# Nanobody contacts on ubiquitin-conjugating enzyme E2 C

This site on ubiquitin-conjugating enzyme E2 C posed a problem of mixed chemistry. Acidic loops, an arginine-bearing strand and a tryptophan-rich tail lay close together, so a nanobody had to accommodate both charges as well as nonpolar surface. Every structure and outcome here was computed, and nothing said about binding was measured.

Target sequence: MASQNRDPAAASVAASRKGAEPSGGAARGPVGKRLQQELMTLMMSGDKGISAFPESDNLFKWIGTIHGAAGTVYEDLRYKLSLEFPSGYPYNAPTVKFLTPCYHPNVDTQGNICLDILKDKWSALYDVRTILLSIQSLLGEPNIDSPLNTHAAELWKNPTDTEAGAAPPWW

Starting nanobody: QVQLVESGGGLVQAGDSLRLSCAASGRTSSLSRMGWFRQAPGKERERVASIRISSGRPDYADSVKGRFTISRDNAKRTLYLQMNTLKPEDTAVYYCAALSRDREDYWGQGTQVTVSS

Computed backbone of the complex, before any changes:
Amino acid sequence: MASQNRDPAAASVAASRKGAEPSGGAARGPVGKRLQQELMTLMMSGDKGISAFPESDNLFKWIGTIHGAAGTVYEDLRYKLSLEFPSGYPYNAPTVKFLTPCYHPNVDTQGNICLDILKDKWSALYDVRTILLSIQSLLGEPNIDSPLNTHAAELWKNPTDTEAGAAPPWW
Amino acid sequence: QVQLVESGGGLVQAGDSLRLSCAASGRTSSLSRMGWFRQAPGKERERVASIRISSGRPDYADSVKGRFTISRDNAKRTLYLQMNTLKPEDTAVYYCAALSRDREDYWGQGTQVTVSS
């Protein structure tokens, strides 16, 4: 069974060169076909604690769900995210934000996420599955030296002050 | 969807003990955390203790550590707070609270604890 990771440059060039790709046909273009493949892959992967689906019939905006890993302060908590895919996807990273409030060193009050693969280390080889797994990992392994939320980062720096001090402020 | 009812508050002297109870009813299978919060007059509500439903792991505020013990009876769907060596500073309305996996909060009506000299 061949890999579903096709050359995204070839698909993007094909879409760009058509020039006449109407907005009503965007879901059938190379970006839309790529996103349909990613949806199928994610549904078949069986990864625990992550999932995502397009919001309504909009293939370019998805709602993701991540469960906090056992042993972390996020254990058993469910988080929803929005993923918005630009027309230059997969060569441009999607915009990913928490919809559910998340108190975390690398997440701000508006749900913006500081994660390098969403910015300067994005790769066209990454997909929705990679994004969700990376954010799930970030929940348990924050970058406390460059925080968006300094109060949360301080709590992580001093995890042994008390067992109560390890709990997130919203709990 | 979840209802919480506290009991066991009262007036006691410094050094006494009290045990608070919180009966939970409704859709309690969706809960991820339960805990006790308190609010003294003129102060902000603060977390006293919490417990993770899945693991039973408790967490305590520094001010009560070593004096208070949180526990839960799964069969009775009841949360307890054993409060030992009470101090006047522990005087507050104590609230039972629960947090669902989707981070919906549920709160009880509160029970008064008053600790006199």

Numbering runs sequentially along each chain, without an antibody scheme. Every edit was made in the binder and judged against the current lead, initially the starting nanobody.

## The tryptophan tail and the Asp76–Arg78 edge

Round 1 combined p.Leu99Phe + p.Asp102Gln in CDR3. Leu99 had rested against the target's Trp171, and Asp102 had formed a salt bridge with its Arg78. The calculation strongly disfavored the pair and gave no reliable binding arrangement. Added bulk, lost charge or both could have been responsible.

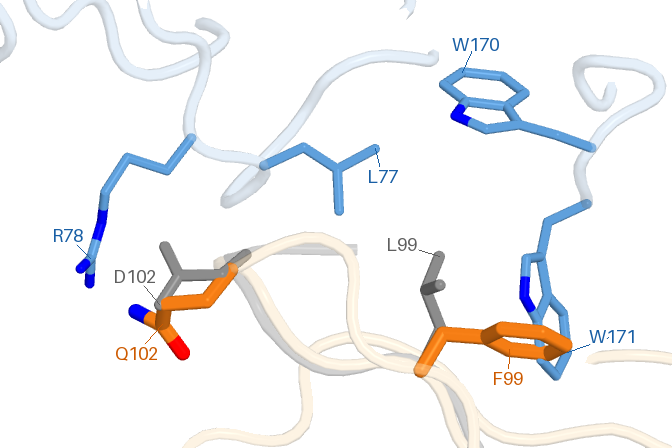
p.Leu99Phe + p.Asp102Gln overlaid on the earlier pose near Leu77, Arg78, Trp170 and Trp171, with old side chains gray, new ones orange and target residues blue. Each close-up shows one of several predicted models, with close polar atoms joined by dashes; the text counts only contacts that most of the models share.

Round 2 tried p.Ser50Lys at a CDR2 position touching the target's Trp171. It was favored and became the current lead. Lysine kept that contact, hydrogen-bonded to the tryptophan's backbone and formed a salt bridge with the target's Glu163. Its length and charge probably suited an acid that serine could not reach.

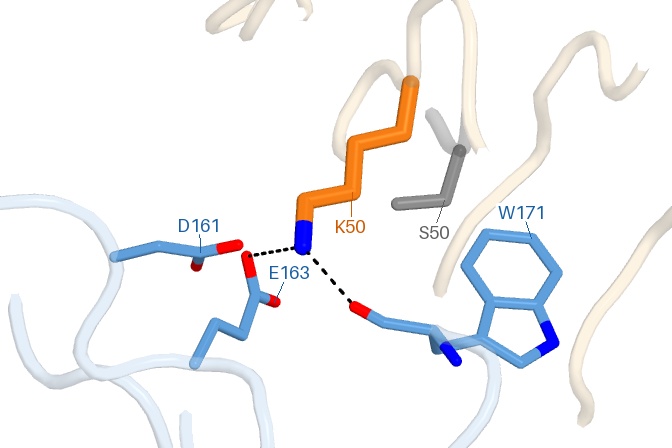
p.Ser50Lys with the target's Asp161, Glu163 and Trp171.

Round 3 made p.Ser54Arg + p.Arg101Lys. Ser54 in CDR2 had hydrogen-bonded to the target's Glu75 and Asp76, while Arg101 in CDR3 had touched Asp76 and shared a backbone hydrogen bond with Arg78. The calculation favored the pair, and both were carried forward. Each new residue formed a salt bridge with Asp76, the backbone bond survived, and the binder's Ser55 gained a hydrogen bond to Glu75. Better charge pairing was a plausible cause, though neither edit was isolated.

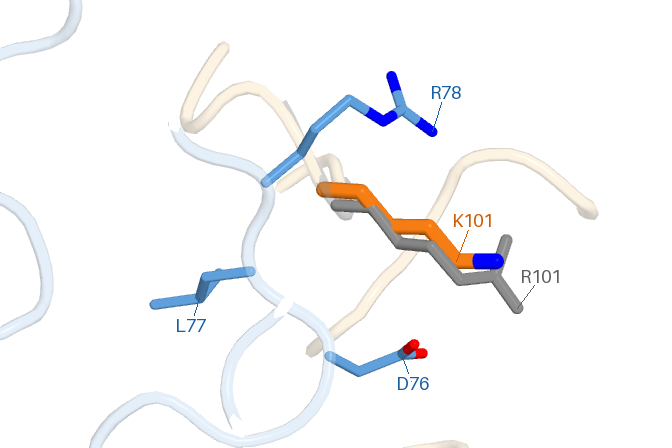
p.Arg101Lys with the target's Asp76, Leu77 and Arg78.

In round 4, p.Lys101Glu reversed the charge of the lysine bridging to the target's Asp76. This was strongly disfavored, and the complex could not be modelled with confidence. Repulsion from Asp76 was the likely reason.

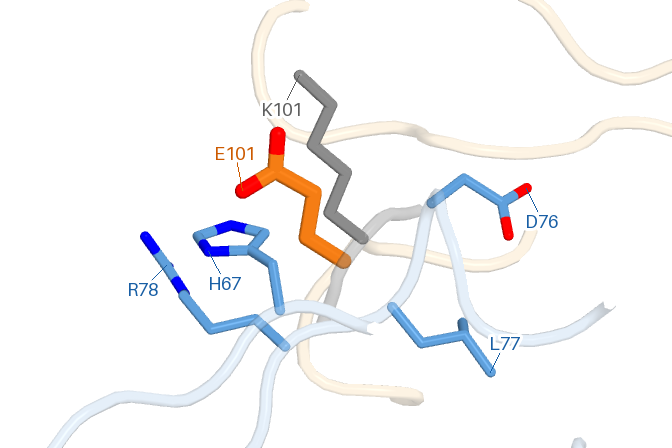
p.Lys101Glu with the target's His67, Asp76, Leu77 and Arg78.

Round 5 paired p.Leu31His + p.Lys101Leu, replacing a CDR1 residue that grazed the target's Asp76 and the same bridging lysine. The calculation came out heavily against them, leaving the binder's placement uncertain. Leucine could not supply the salt bridge, but histidine may also have contributed.

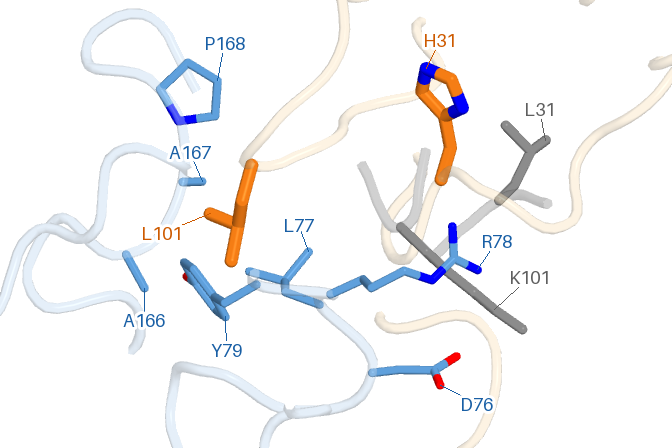
p.Leu31His + p.Lys101Leu overlaid on the earlier pose, with the target's Asp76 to Tyr79 and Ala166 to Pro168.

Round 6 introduced p.Gly35Leu + p.Leu99Ile. Gly35 in CDR1 had lain at the edge of the target's Trp171, and Leu99 had packed against Pro168 and Trp171. The variant was strongly disfavored, with no dependable pose. Either a side chain replacing glycine or isoleucine's different branching might have crowded the tryptophan.

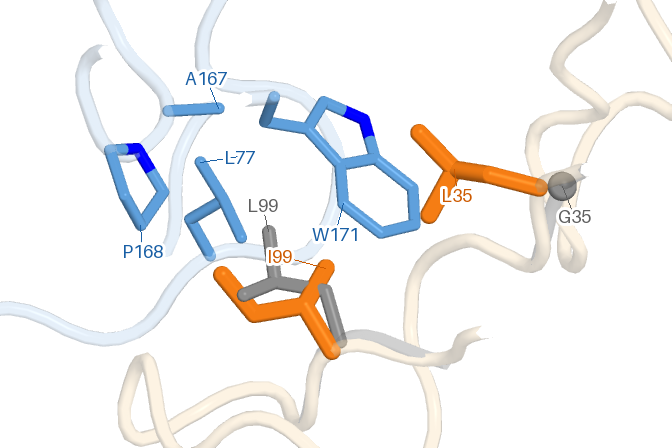
p.Gly35Leu + p.Leu99Ile overlaid on the earlier pose, with the target's Leu77, Ala167, Pro168 and Trp171.

## Around Glu75 and Arg78

Round 7 tested p.Ser55Ala + p.Asp102Pro, changing the CDR2 hydrogen-bond partner of the target's Glu75 and the CDR3 salt-bridge partner of its Arg78. The calculation disfavored this by a wide margin and settled on no credible arrangement. Neither replacement could make the original polar contact, and proline may also have strained the loop.

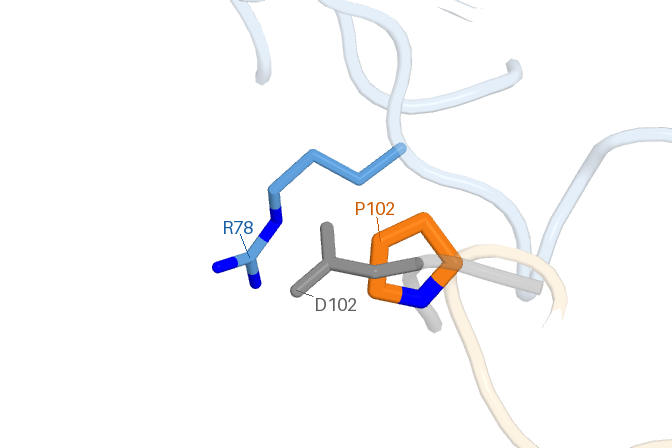
p.Asp102Pro with the target's Arg78.

In round 8, p.Ser55Ile + p.Asp105Phe replaced that serine and a CDR3 aspartate lying against the target's Trp170. The pair was disfavored. Phenylalanine packed against both Trp170 and Trp171, but isoleucine only skimmed Glu75. The binder's Lys50 switched from Glu163 to Asp161, and its Lys101 lost the Asp76 bridge. The extra aromatic packing apparently did not offset the polar losses.

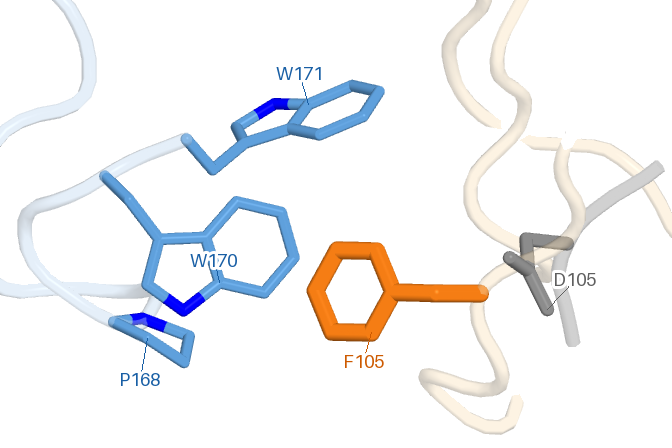
p.Asp105Phe with the target's Pro168, Trp170 and Trp171.

Round 9 changed only the acidic partner of the target's Arg78, through p.Asp102Thr. It was strongly disfavored by the calculation. Threonine still touched Arg78 but formed no salt bridge, and the binder also lost its Ser55 hydrogen bond and Lys101 salt bridge. This suggested that the aspartate helped position the wider interface, consistent with rounds 1 and 7.

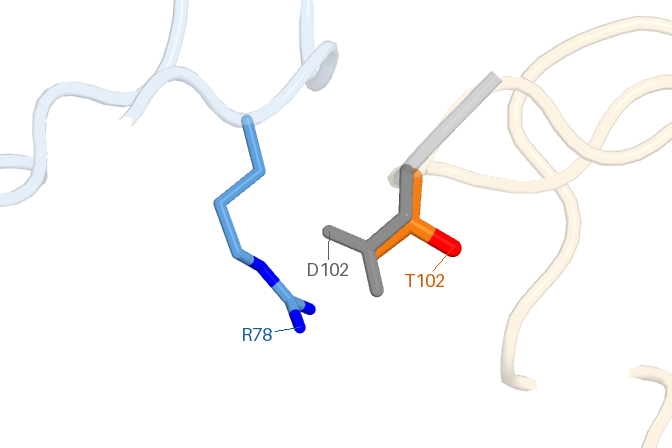
p.Asp102Thr with the target's Arg78.

Round 10 combined p.Arg52Ser + p.Ala98Phe. Arg52 in CDR2 had bridged to the target's Glu75 and hydrogen-bonded to the backbones of Thr72 and Thr162, whereas Ala98 in CDR3 had scarcely met Trp171. The calculation strongly disfavored the variant and could not place it reliably. Losing arginine's polar network was a plausible cause, as was crowding by phenylalanine.

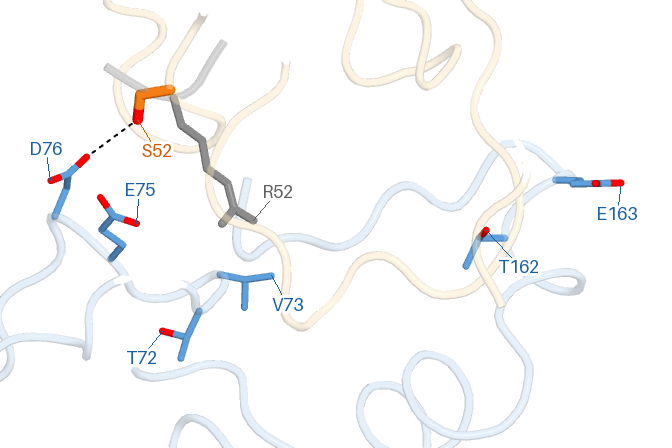
p.Arg52Ser with the target's Thr72, Val73, Glu75, Asp76, Thr162 and Glu163.

Round 11 applied p.Ser55Tyr alone to the serine hydrogen-bonded to the target's Glu75. The edit was heavily disfavored. Tyrosine made only glancing contact with Glu75, and the salt bridges from the binder's Lys50 and Lys101 disappeared. Together with the alanine and isoleucine variants, this suggested that the position needed both small size and a hydroxyl.

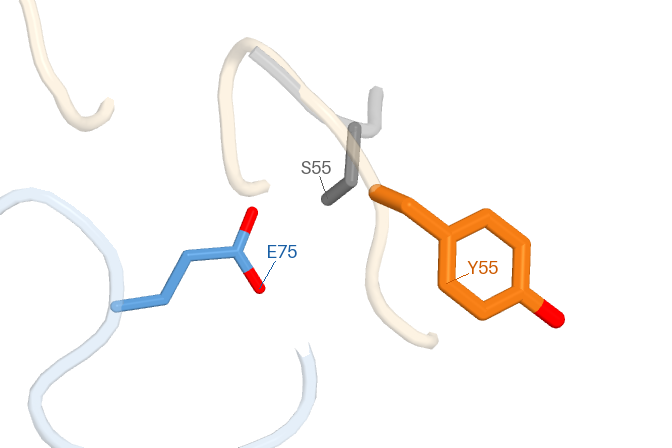
p.Ser55Tyr with the target's Glu75.

Round 12 made p.Arg54Trp + p.Ser100Gly, replacing the CDR2 arginine paired with the target's Asp76 and a CDR3 serine that brushed Leu77. The calculation disfavored them. Tryptophan lay against the target's Ala70 and Glu75, while glycine stayed peripheral. Packing probably substituted poorly for the salt bridge, although added loop flexibility could also have mattered.

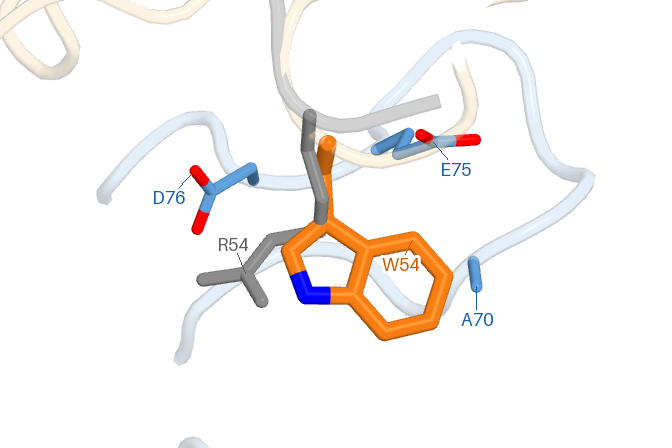
p.Arg54Trp with the target's Ala70, Glu75 and Asp76.

## The Leu77–Tyr79 patch and its neighbors

Round 13 tried p.Arg103Val + p.Asp105Thr in CDR3. Arg103 had hydrogen-bonded to the backbones of the target's Pro101 and Ala166, and Asp105 had touched Trp170. The calculation strongly favored the pair, which became the current lead. Valine packed against the target's Leu77, Tyr79 and Thr100, the binder's Leu99 also reached Leu77, and Thr105 only grazed Trp171. A compact nonpolar residue plausibly fitted this patch better than arginine, outweighing polar contacts lost elsewhere, but threonine's share remained unknown.

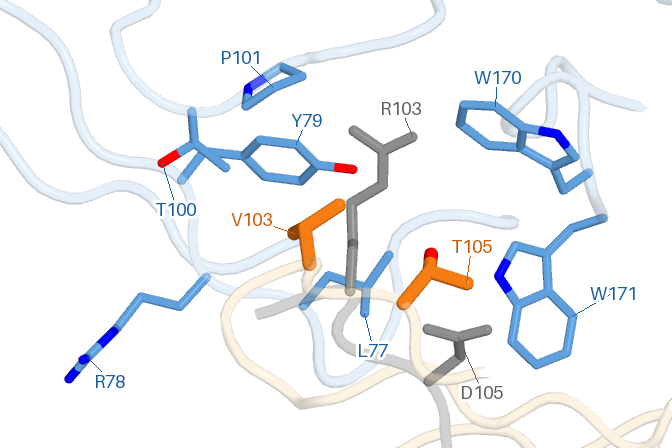
p.Arg103Val + p.Asp105Thr with the target's Leu77, Arg78, Tyr79, Thr100, Pro101, Trp170 and Trp171.

In round 14, p.Ser32His + p.Arg54Thr altered a CDR1 serine touching the target's Asp76 and the arginine bridged to it. This combination was disfavored. Histidine hydrogen-bonded to the backbone of Glu75 and packed against Asp76 and Leu77, while threonine hardly reached Asp76. The binder's Arg52 took up that salt bridge, but both it and Arg33 lost hydrogen bonds to the target's backbone, which may have been the greater cost.

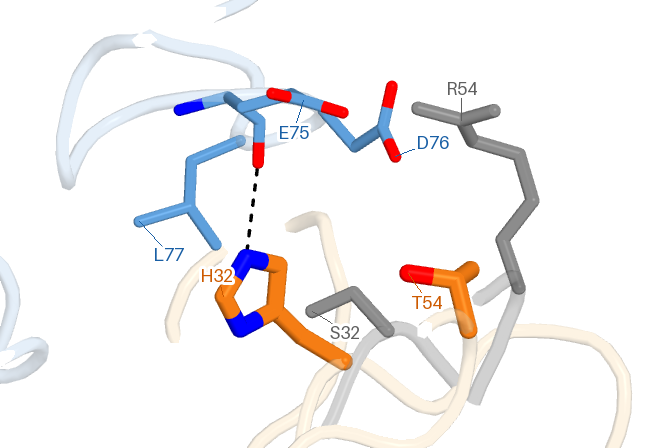
p.Ser32His + p.Arg54Thr with the target's Glu75, Asp76 and Leu77.

Round 15 tested p.Lys101Glu + p.Val103Ile. Lys101 by then held just its backbone bond to the target's Arg78, and Val103 covered the nonpolar patch. The calculation disfavored the pair. Both replacements kept those contacts, although the binder's Leu99 lost Leu77. An acid near Asp76 may again have hurt, as in round 4, but the contacts did not clearly explain the result.

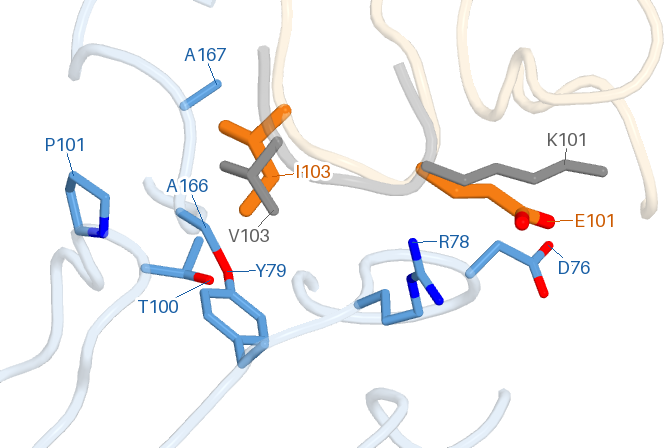
p.Lys101Glu + p.Val103Ile with the target's Asp76, Arg78, Tyr79, Thr100, Pro101, Ala166 and Ala167.

Round 16 made p.Met34Gln at a CDR1 position in marginal contact with the target's Trp171. The calculation was essentially indifferent, and the edit was not kept. Glutamine grazed Trp170 instead, suggesting that this side chain contributed little to the interface.

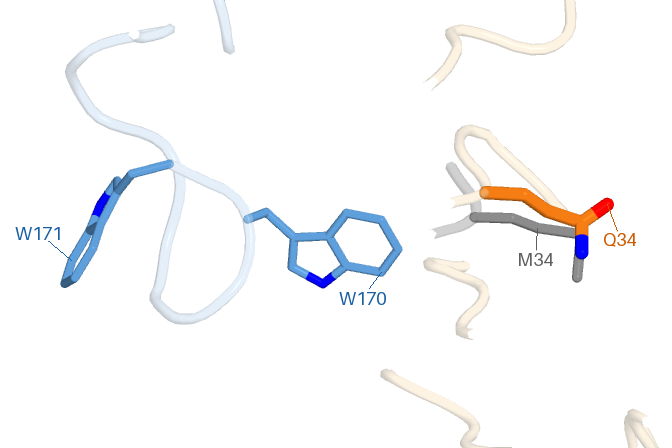
p.Met34Gln with the target's Trp170 and Trp171.

Round 17 combined p.Lys50Ser + p.Lys101Ser. Lys50 had bridged to the target's Glu163 and touched Trp171, while Lys101 had bonded to the backbone of Arg78. The variant was disfavored by the calculation. Ser101 kept that bond and added another to Arg78, but Ser50 retained only Trp171, and the binder's Arg33 replaced Arg54 as the partner of Asp76. Losing the Glu163 bridge probably contributed, in agreement with round 2.

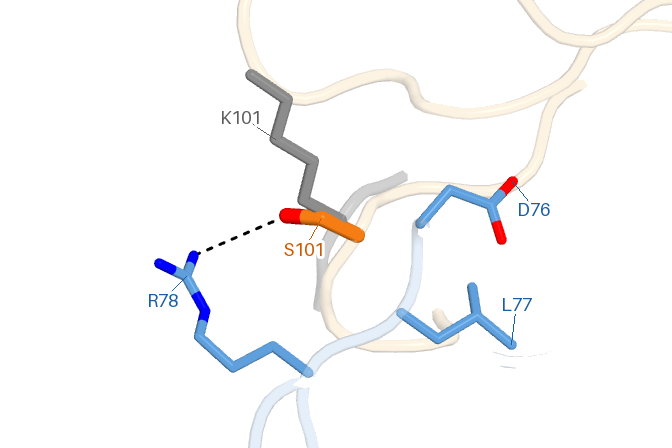
p.Lys101Ser with the target's Asp76, Leu77 and Arg78.

## The interface as a whole

The best design came from round 13 and carried p.Ser50Lys + p.Ser54Arg + p.Arg101Lys + p.Arg103Val + p.Asp105Thr. The calculation strongly favored it over the start and modelled its interface confidently.

Its sequence was: QVQLVESGGGLVQAGDSLRLSCAASGRTSSLSRMGWFRQAPGKERERVAKIRIRSGRPDYADSVKGRFTISRDNAKRTLYLQMNTLKPEDTAVYYCAALSKDVETYWGQGTQVTVSS

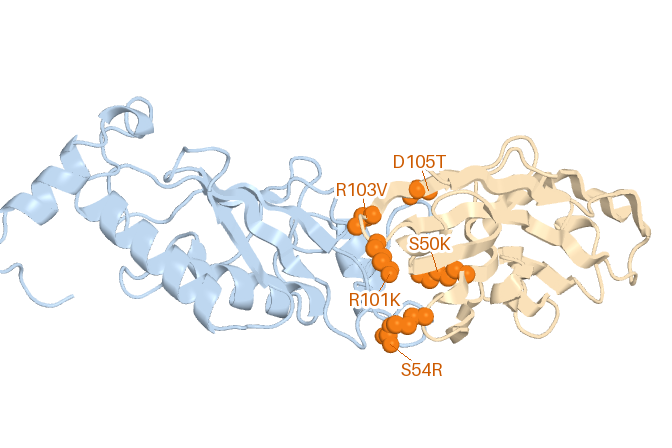
The whole complex, with the target pale blue, the binder pale orange and side chains differing from the start as orange spheres.

The predictions favored long, basic binder side chains along the acidic loops: Lys50 for the target's Glu163, Arg52 for Glu75 and Arg54 for Asp76, with the binder's Arg33 bonding to the backbones of Val73 and Glu75. At the strand, they favored Asp102 opposite the target's Arg78, and Lys101 making the backbone bond beside it. Nonpolar packing came from the binder's Val103 on the target's Leu77, Tyr79 and Thr100, Leu99 on Leu77 and Trp171, and framework Phe37 and Arg47 against the tail tryptophans.

Single edits gave the clearest warnings: the predictions argued against neutralizing binder position 102, placing an acid at 101 or putting a large ring at 55. Paired edits argued more tentatively against removing the arginines at 52 and 54, replacing Leu99 or enlarging Gly35 and Ala98.